Biochemist: An isoleucine on a beta strand marks the site on our target, a FeoA-like domain-containing ferrous iron transporter protein from Verrucomicrobiota. The binder is a nanobody, numbered sequentially rather than by an antibody scheme.

The target: MSKDSTTTASMTLADVAPMKKARIRALQDDFAPYERQRLIDLGAVPGTEVQVRGAAAFGGLRAYGLRGAIIGLRQQQAQRILVEEVA

The starting binder: QVQLVESGGGVVQTGDSLMLSCTVSGHTFSINFMGWFRQTPRKQREFVAAILRSDGFTIYGNSVKGRFTVSRDNAKNMVYLRMNSLKPEDTAVYFCAVDTDELTVSSRPDSYDYWGQGTQVTVSS

Predicted complex (target, then binder):
């Protein structure tokens, strides 16, 4: 009997609803090296809790709370950050 | 390489509005985002607001959201902070800051490369 998993295969930060939290699982490999390093420097690493902080902004940016700070991320960036739901 | 000068600080009453200005000069082509912080003598710098130079995306600290508006004029190399509904708790030295290296706007003080000297805002009861 094959196992049929209904677990969401991979949730991204872009999938997290406003005011909800998630925990970063991984950054996908397709970030440019500079961009990946800047995200790591901001604390966007596995284990970090992130909260969607704002309504949509012009240009597809959303505000995210991360380690007591707020950063803006574009949808393309958020789509490449794998997360898991918190509680 | 980049110099910042704040202006517009002063003494106002609770409920008043005030606008701060920051003139940015030097190698302004490399500026990515511009922000405002504030500090009282006994506390770490508190993030107030920031704006992305390219498309005007903004972020605000929780204590000022809905009351303060950050804006910029790229042609004049100016960043502004309009402060409405001022409270005594808003009393602080306000600093303008800019970053030249980040791809996105951030509330972290260590994301900012250049800082102004600050302007005092005092809100009386």
């Amino acid at each position: 009997m094959s196992k049929d998993s209904t677990t969401t295969a991979s949730m991204t930060l872009a999938d997290v609803a406003p005011m909800k939290k998630a925990r970063i699982r991984a950054l996908q490999d397709d970030f440019a090296p500079y961009e990946r390093q800047r995200l790591i420097d901001l604390g966007a690493v596995p284990g970090t809790e992130v909260q969607v902080r704002g309504a949509a902004a012009f240009g597809g940016l959303r505000a995210y709370g991360l380690r007591g700070a707020i950063i803006g991320l574009r949808q393309q960036q958020a789509q490449r950050i794998l997360v898991e739901e918190v509680a | 390489q980049v110099q910042l000068v704040e202006s517009g600080g002063g003494v106002v009453q609770t409920g008043d509005s005030l606008m701060l200005s920051c003139t940015v000069s030097g190698h302004t082509f490399s500026i990515n985002f511009m922000g405002w912080f504030r500090q009282t003598p006994r506390k770490q710098r508190e993030f107030v607001a920031a704006i992305l130079r390219s498309d005007g995306f903004t972020i605000y600290g929780n204590s000022v959201k809905g009351r303060f508006t950050v804006s910029r004029d790229n042609a004049k190399n100016m960043v502004y902070l309009r402060m409405n509904s001022l409270k005594p708790e808003d009393t602080a030295v306000y600093f303008c800051a800019v970053d030249t290296d980040e791809l996105t706007v951030s509330s972290r003080p260590d994301s900012y490369d250049y800082w102004g000297q600050g302007t005092q805002v005092t809100v009386s009861s």

How do they meet?

Structural biologist: Every structure and binding effect here comes from a model, with no assay behind it. The binder's CDR3 loop lies along that strand, with Val105 and Ser107 making backbone hydrogen bonds to target Gly72 and Ile70. A target helix runs alongside, while CDR2 covers target Leu61. Each design mutates the best binder so far, the reference.

Biochemist: Take tyrosine in place of Phe57, threonine in place of Asp101 and glutamine in place of Ser111. Better, worse or a tie?

Structural biologist: Predicted worse. Phe57 rests against target Ala57, Leu61, Arg62 and Ala63, whereas the other two only graze the target. A hydroxyl may be hard to bury there, but this design has no reliable pose to show it.

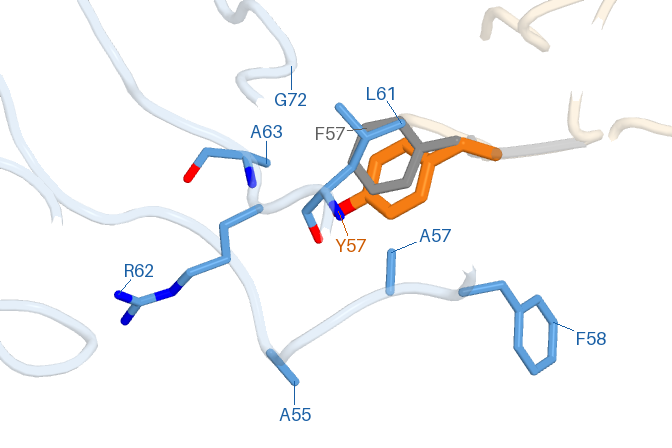
Tyrosine in place of Phe57, overlaid on the reference pose, with the old side chain gray, the new orange, and target residues including Leu61 and Arg62 blue. Throughout, dashed lines are the polar contacts of just the one model drawn; the text follows the consensus of the predictions, so the two can differ.

Biochemist: True or false: glutamine in place of Glu102, threonine in place of Val105 and leucine in place of Ser106 weaken binding.

Structural biologist: True, as modelled. Glu102 only brushes target Tyr34, but Val105 pairs with target Gly72, and Ser106 sits beside target Ile70 and Ile71. Changing both neighbours might disturb the pairing, though the new arrangement is uncertain.

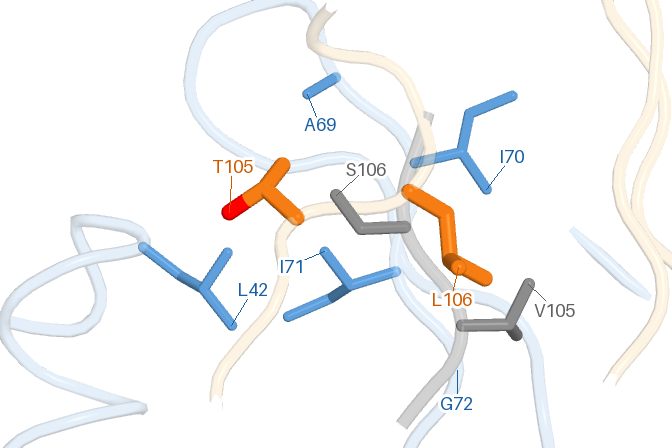
Threonine at 105 and leucine at 106, overlaid beside target Ile70, Ile71 and Gly72.

Biochemist: Suppose we have glycine in place of Ile59 and leucine in place of Asp101. A poorer binder?

Structural biologist: Yes, a poorer one is predicted, with no dependable placement. Glycine removes the side chain lying against target Ile70, and leucine removes a negative charge near target Arg38. Either loss could matter.

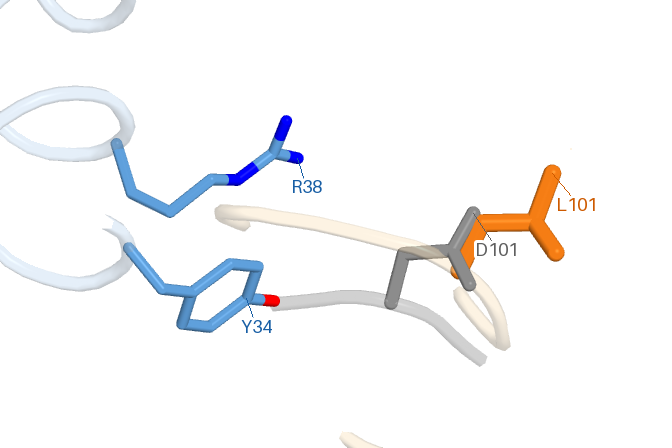
Leucine in place of Asp101, overlaid near target Tyr34 and Arg38.

Biochemist: Is serine in place of Thr104, with isoleucine in place of Ser107, likely to harm binding?

Structural biologist: Yes, harm is expected. Thr104 hydrogen-bonds to the backbone of target Gly72, and Ser107 to that of Ile70, through both backbone and hydroxyl. Isoleucine cannot supply the hydroxyl bond, a plausible cost, although no clear pose emerges.

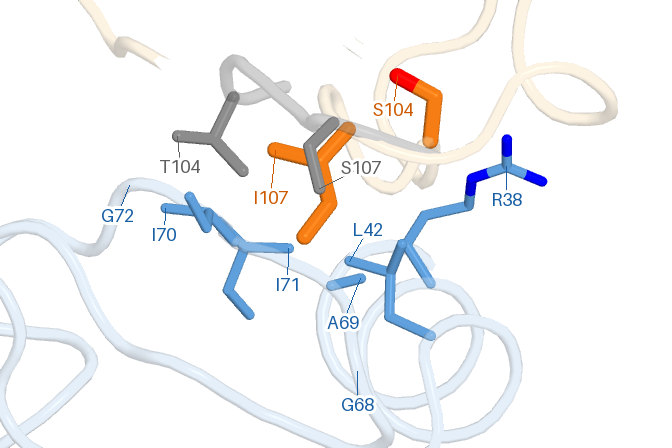
Isoleucine at 107 and serine at 104, overlaid along target Ile70 and Gly72.

Biochemist: Would serine in place of Asp55, phenylalanine in place of Thr104 and isoleucine in place of Ser106 improve our hit?

Structural biologist: No, the predicted change is lateral, so the reference stays. Phe104 meets target Glu35, Arg38 and Leu73, while Ser55 stays peripheral. The binder shifts: Phe104 takes over Val105's backbone bond to target Gly72, and Ile106 pairs with target Ile70. Phe57 loses target Arg62, and binder Glu102 approaches the like-charged target Glu35, so gains and losses may cancel.

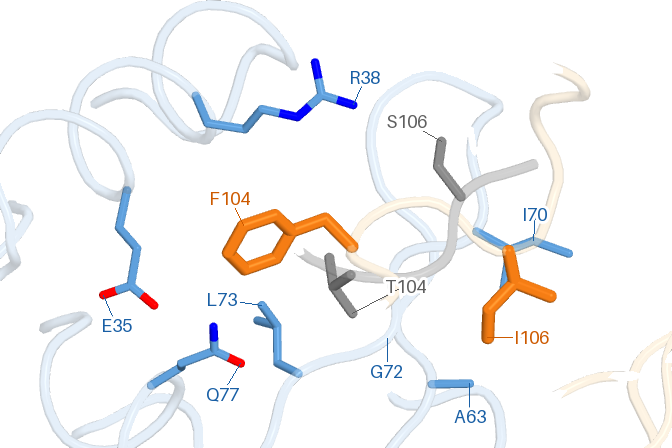
Phenylalanine at 104 and isoleucine at 106, with target Arg38, Ile70 and Leu73.

Biochemist: Better, worse or a tie for phenylalanine in place of Leu52, isoleucine in place of Leu103 and arginine in place of Ser106?

Structural biologist: Worse, by prediction. Leu52 touches target Leu61, and Leu103 target Glu35. Extra bulk at 52 or 106 could crowd the interface, but without a trustworthy pose I cannot single out a mutation.

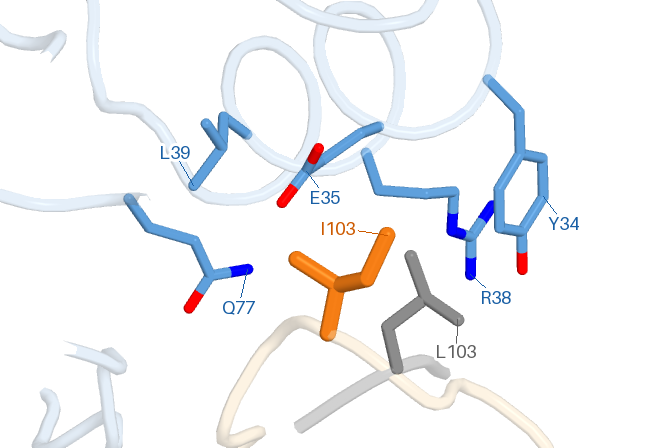
Isoleucine in place of Leu103, overlaid near target Tyr34, Glu35 and Arg38.

Biochemist: True or false: with serine in place of Leu103 and threonine in place of Ser106, binding falls below the reference.

Structural biologist: True, it is expected to bind less well. Serine offers less surface to target Glu35, and threonine adds a methyl beside the strand. The geometry is unresolved, and so is the cause.

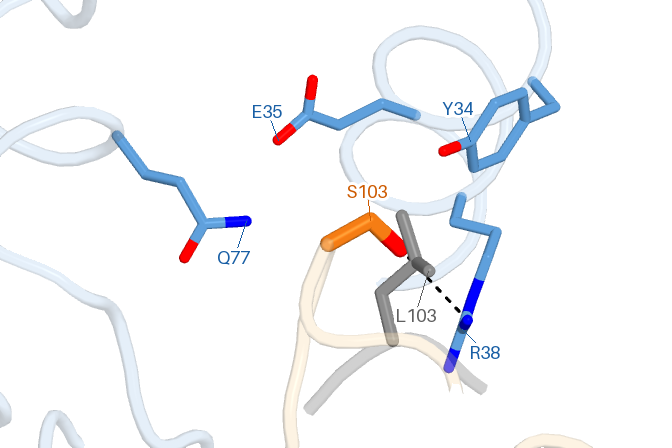
Serine in place of Leu103, with target Tyr34, Glu35 and Arg38.

Biochemist: Suppose we put arginine in place of Thr104 and threonine in place of Ser107. Is the binder poorer?

Structural biologist: Yes, in the model, and it lacks a convincing pose. Both original residues hydrogen-bond to the target strand. Arginine may be repelled by target Arg38, while threonine keeps a hydroxyl but might crowd target Ile70.

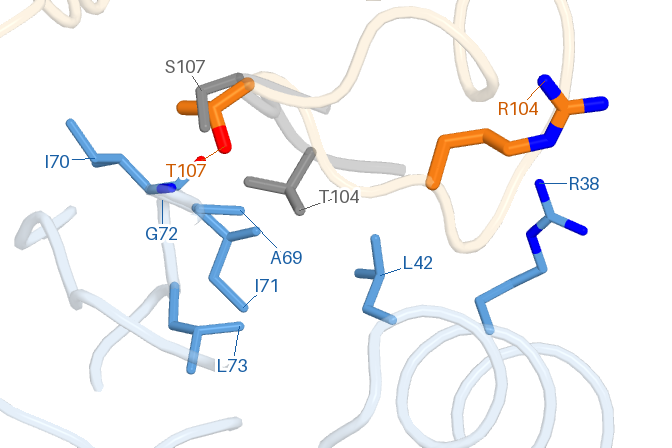
Arginine at 104 and threonine at 107, overlaid near target Arg38 and Ile70.

Biochemist: Are tyrosine in place of Asp55, tryptophan in place of Phe57 and phenylalanine in place of Ile59 likely to be harmful?

Structural biologist: Yes, the prediction points to harm. All three enlarge CDR2, where Phe57 already meets target Leu61 and Ile59 meets target Ile70. Overfilling is my inference, since the new contacts cannot be assigned.

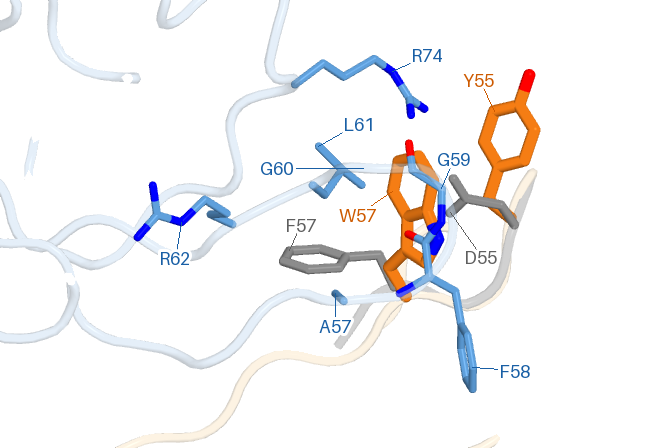
Tryptophan at 57 and tyrosine at 55, overlaid near target Phe58 and Leu61.

Biochemist: Would switching to methionine in place of Phe57, arginine in place of Leu103 and phenylalanine in place of Ser111 improve our hit?

Structural biologist: No, it is a computed setback. Methionine trades a flat ring against target Leu61 for a flexible chain. Arginine might have paired with target Glu35, and phenylalanine reached target Leu42, but no credible pose supports either.

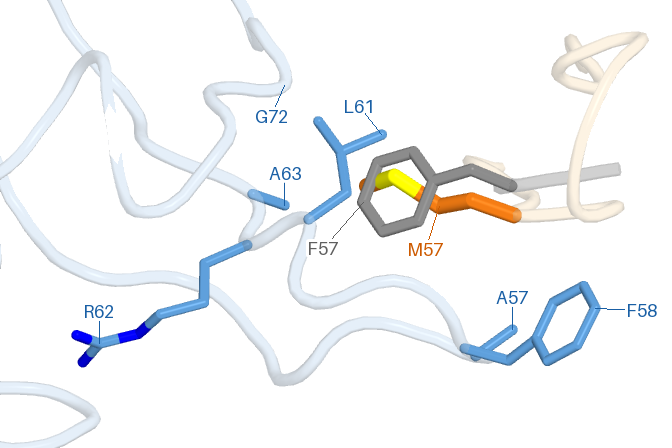
Methionine in place of Phe57, with target Leu61, Arg62 and Ala63.

Biochemist: How would you tag tyrosine in place of Leu103 with methionine in place of Ser107: better, worse or tie?

Structural biologist: Worse, as computed, with its placement in doubt. Tyrosine puts a larger group by target Glu35, and methionine gives up the hydroxyl that bonds to target Ile70. Either could be responsible.

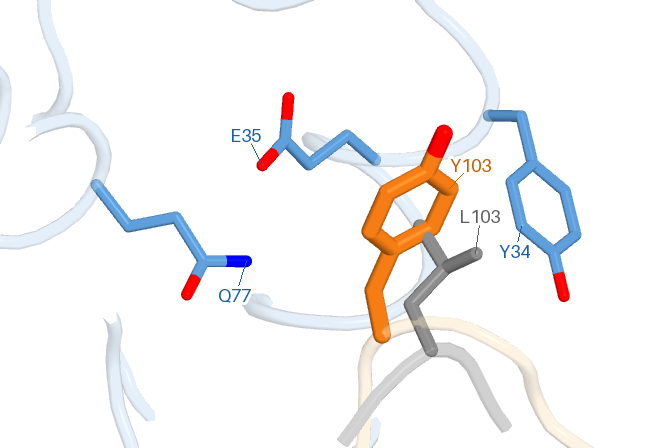
Tyrosine in place of Leu103, overlaid near target Tyr34, Glu35 and Gln77.

Biochemist: True or false: phenylalanine in place of Thr104, with isoleucine in place of Val105, weakens binding.

Structural biologist: False; predicted binding is far better, and this becomes the reference. Threonine's hydrogen bond gives way to a ring nestled among target Glu35, Arg38, Leu39, Leu42, Leu73 and Gln77. Ile105 keeps the backbone bond to target Gly72, which position 105 loses in the earlier Phe104 design. Filling a leucine-lined pocket while preserving the pairing probably helps, though neither mutation is isolated.

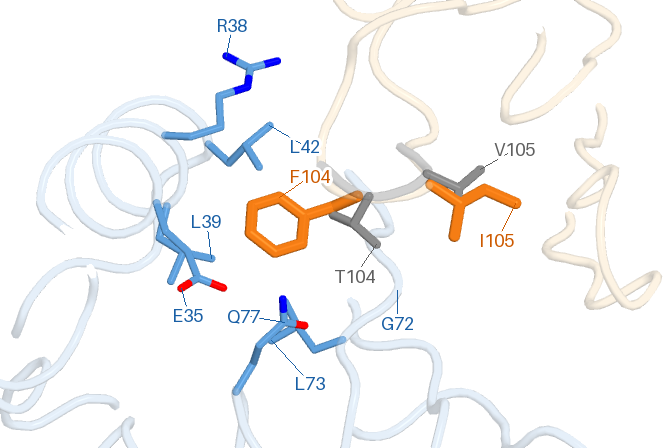
Phenylalanine at 104 and isoleucine at 105, with target Leu39, Leu42, Gly72 and Leu73.

Biochemist: Suppose we add tyrosine in place of Phe57, lysine in place of Arg108 and glutamine in place of Asp110. A poorer binder?

Structural biologist: Yes, far poorer by prediction, and not reliably positioned. Tyrosine again brings a hydroxyl to the patch around target Leu61. Lysine keeps Arg108's charge but may not reproduce its fit against target Leu42 and Ala69. Asp110 has no persistent contact to lose.

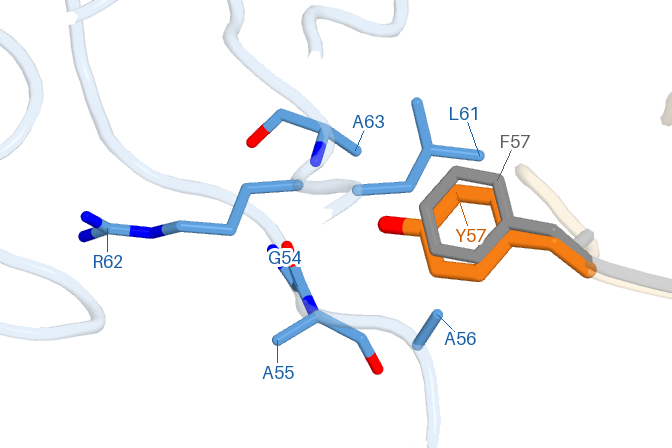
Tyrosine in place of Phe57, overlaid near target Ala56, Leu61 and Ala63.

Biochemist: Is arginine in place of Ser54, with serine in place of Leu103, likely to be harmful?

Structural biologist: No, it is predicted to be beneficial, and both carry forward. Position 54 makes no lasting contact before or after. Leu103 leans on target Tyr34 and Glu35, whereas serine just skims target Arg38, and binder Glu102 loses its salt bridge to that arginine. These contacts do not explain the gain, and Ser103 also appears in an earlier losing design.

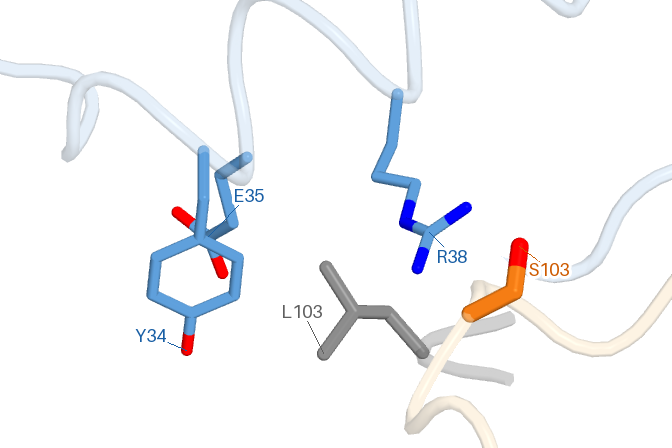
Serine in place of Leu103, beside target Tyr34, Glu35 and Arg38.

Biochemist: Would tyrosine in place of Phe57, with aspartate in place of Ser107, improve on that reference?

Structural biologist: No, a large setback is predicted. Besides the extra hydroxyl near target Leu61, aspartate ordinarily cannot donate a hydrogen bond to the backbone of target Ile70 as serine can. With no firm pose, both remain suspects.

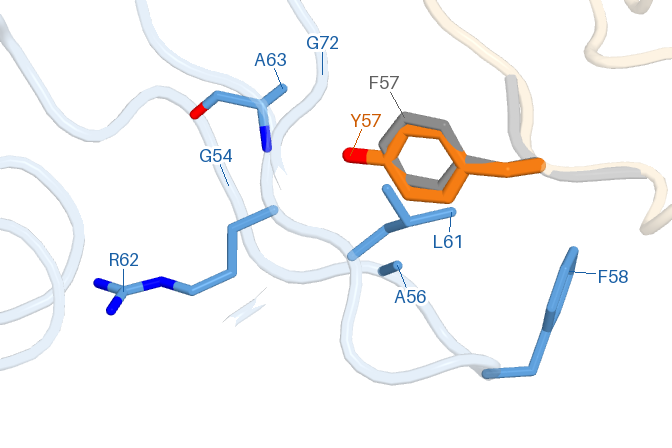
Tyrosine in place of Phe57, overlaid near target Phe58, Leu61 and Arg62.

Biochemist: Take leucine in place of Gly56, glutamate in place of Phe104 and threonine in place of Ser106. Better, worse or a tie?

Structural biologist: Better in the model, making it the new reference. Glu104 gives up much of the ring's packing but still touches target Leu42, forms a salt bridge with Arg38 and hydrogen-bonds to Gln77, despite nearby target Glu35. Thr106 turns serine's glancing contacts into packing against target Leu42 and Ile71, plus a hydrogen bond to Ile70's backbone. These gains may outweigh the lost ring. Leu56 has no consistent partner.

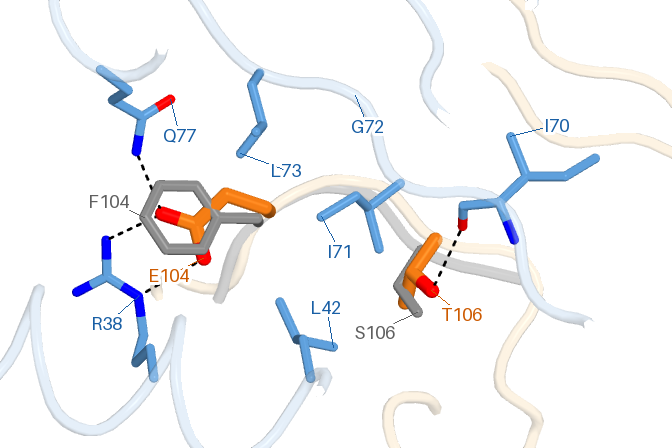
Glutamate at 104 and threonine at 106, with target Arg38, Leu42, Ile70 and Gln77.

Biochemist: True or false: serine in place of Asp55, serine in place of Asp99 and phenylalanine in place of Glu104 reduce binding.

Structural biologist: False; modelled binding improves, and all three are kept. Phe104 exchanges glutamate's polar bonds for packing against target Arg38, Leu39, Leu42, Ile71 and Leu73. Binder Asp101 now supplies the salt bridge to target Arg38 and bonds to Tyr34, although Thr106 loses its packing. Ser55 scarcely reaches the target, and position 99 still makes no steady contact. Satisfying both pocket and arginine may help, but the serines could contribute too.

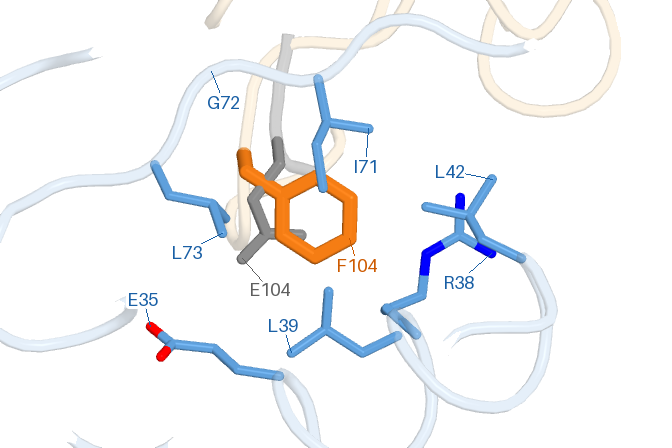
Phenylalanine in place of Glu104, among target Arg38, Leu39, Leu42 and Leu73.

Biochemist: Suppose we have serine in place of Arg54, valine in place of Ile105 and proline in place of Ser107. Poorer?

Structural biologist: Yes, predicted to be far poorer, with no settled pose. Two mutations restore starting residues, one of them trimming the side chain at target Gly72. Proline lacks both the backbone NH and the hydroxyl that serine offers target Ile70, making it the likeliest culprit, though unproven.

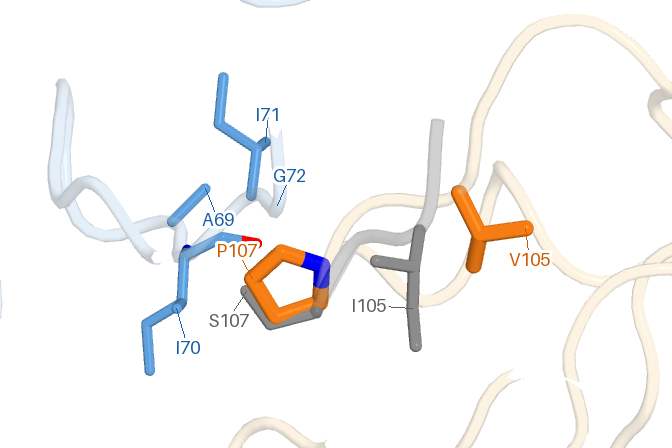
Valine at 105 and proline at 107, overlaid along target Ile70, Ile71 and Gly72.

Biochemist: Which design comes out best overall?

Structural biologist: The one carrying Arg54, Ser55, Leu56, Ser99, Ser103, Phe104, Ile105 and Thr106, predicted to bind far better than the start.

Its sequence: QVQLVESGGGVVQTGDSLMLSCTVSGHTFSINFMGWFRQTPRKQREFVAAILRRSLFTIYGNSVKGRFTVSRDNAKNMVYLRMNSLKPEDTAVYFCAVSTDESFITSRPDSYDYWGQGTQVTVSS

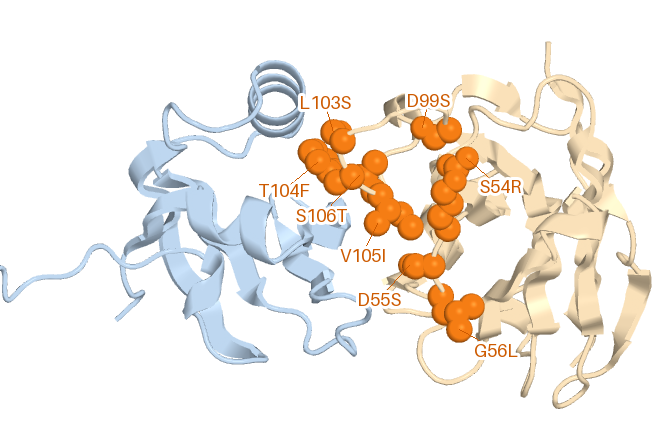
The whole final complex, target pale blue and binder pale orange, with side chains that differ from the start as orange spheres.

Biochemist: So what does this target want from a binder?

Structural biologist: The predictions favor a CDR3 paired with the target strand: Ile105 bonded to Gly72, and small hydroxyl residues, Thr106 and Ser107, bonded to Ile70. At 104 they favor phenylalanine between helix and strand, although glutamate can use the pocket's polar rim. An acidic partner suits target Arg38, here binder Asp101, with a small serine nearby at 103. Binder Phe57 covers target Leu61 and Ala63, binder Phe47 and Ile59 meet target Ile70, and binder Arg108 lies against target Leu42 and Ala69.

They disfavor replacing Ser107, Phe57 or Ile59. Every design that does so fares worse, though always with other mutations present. The safer course appears to be filling the pocket beside the strand while leaving those side chains and the backbone pairing intact.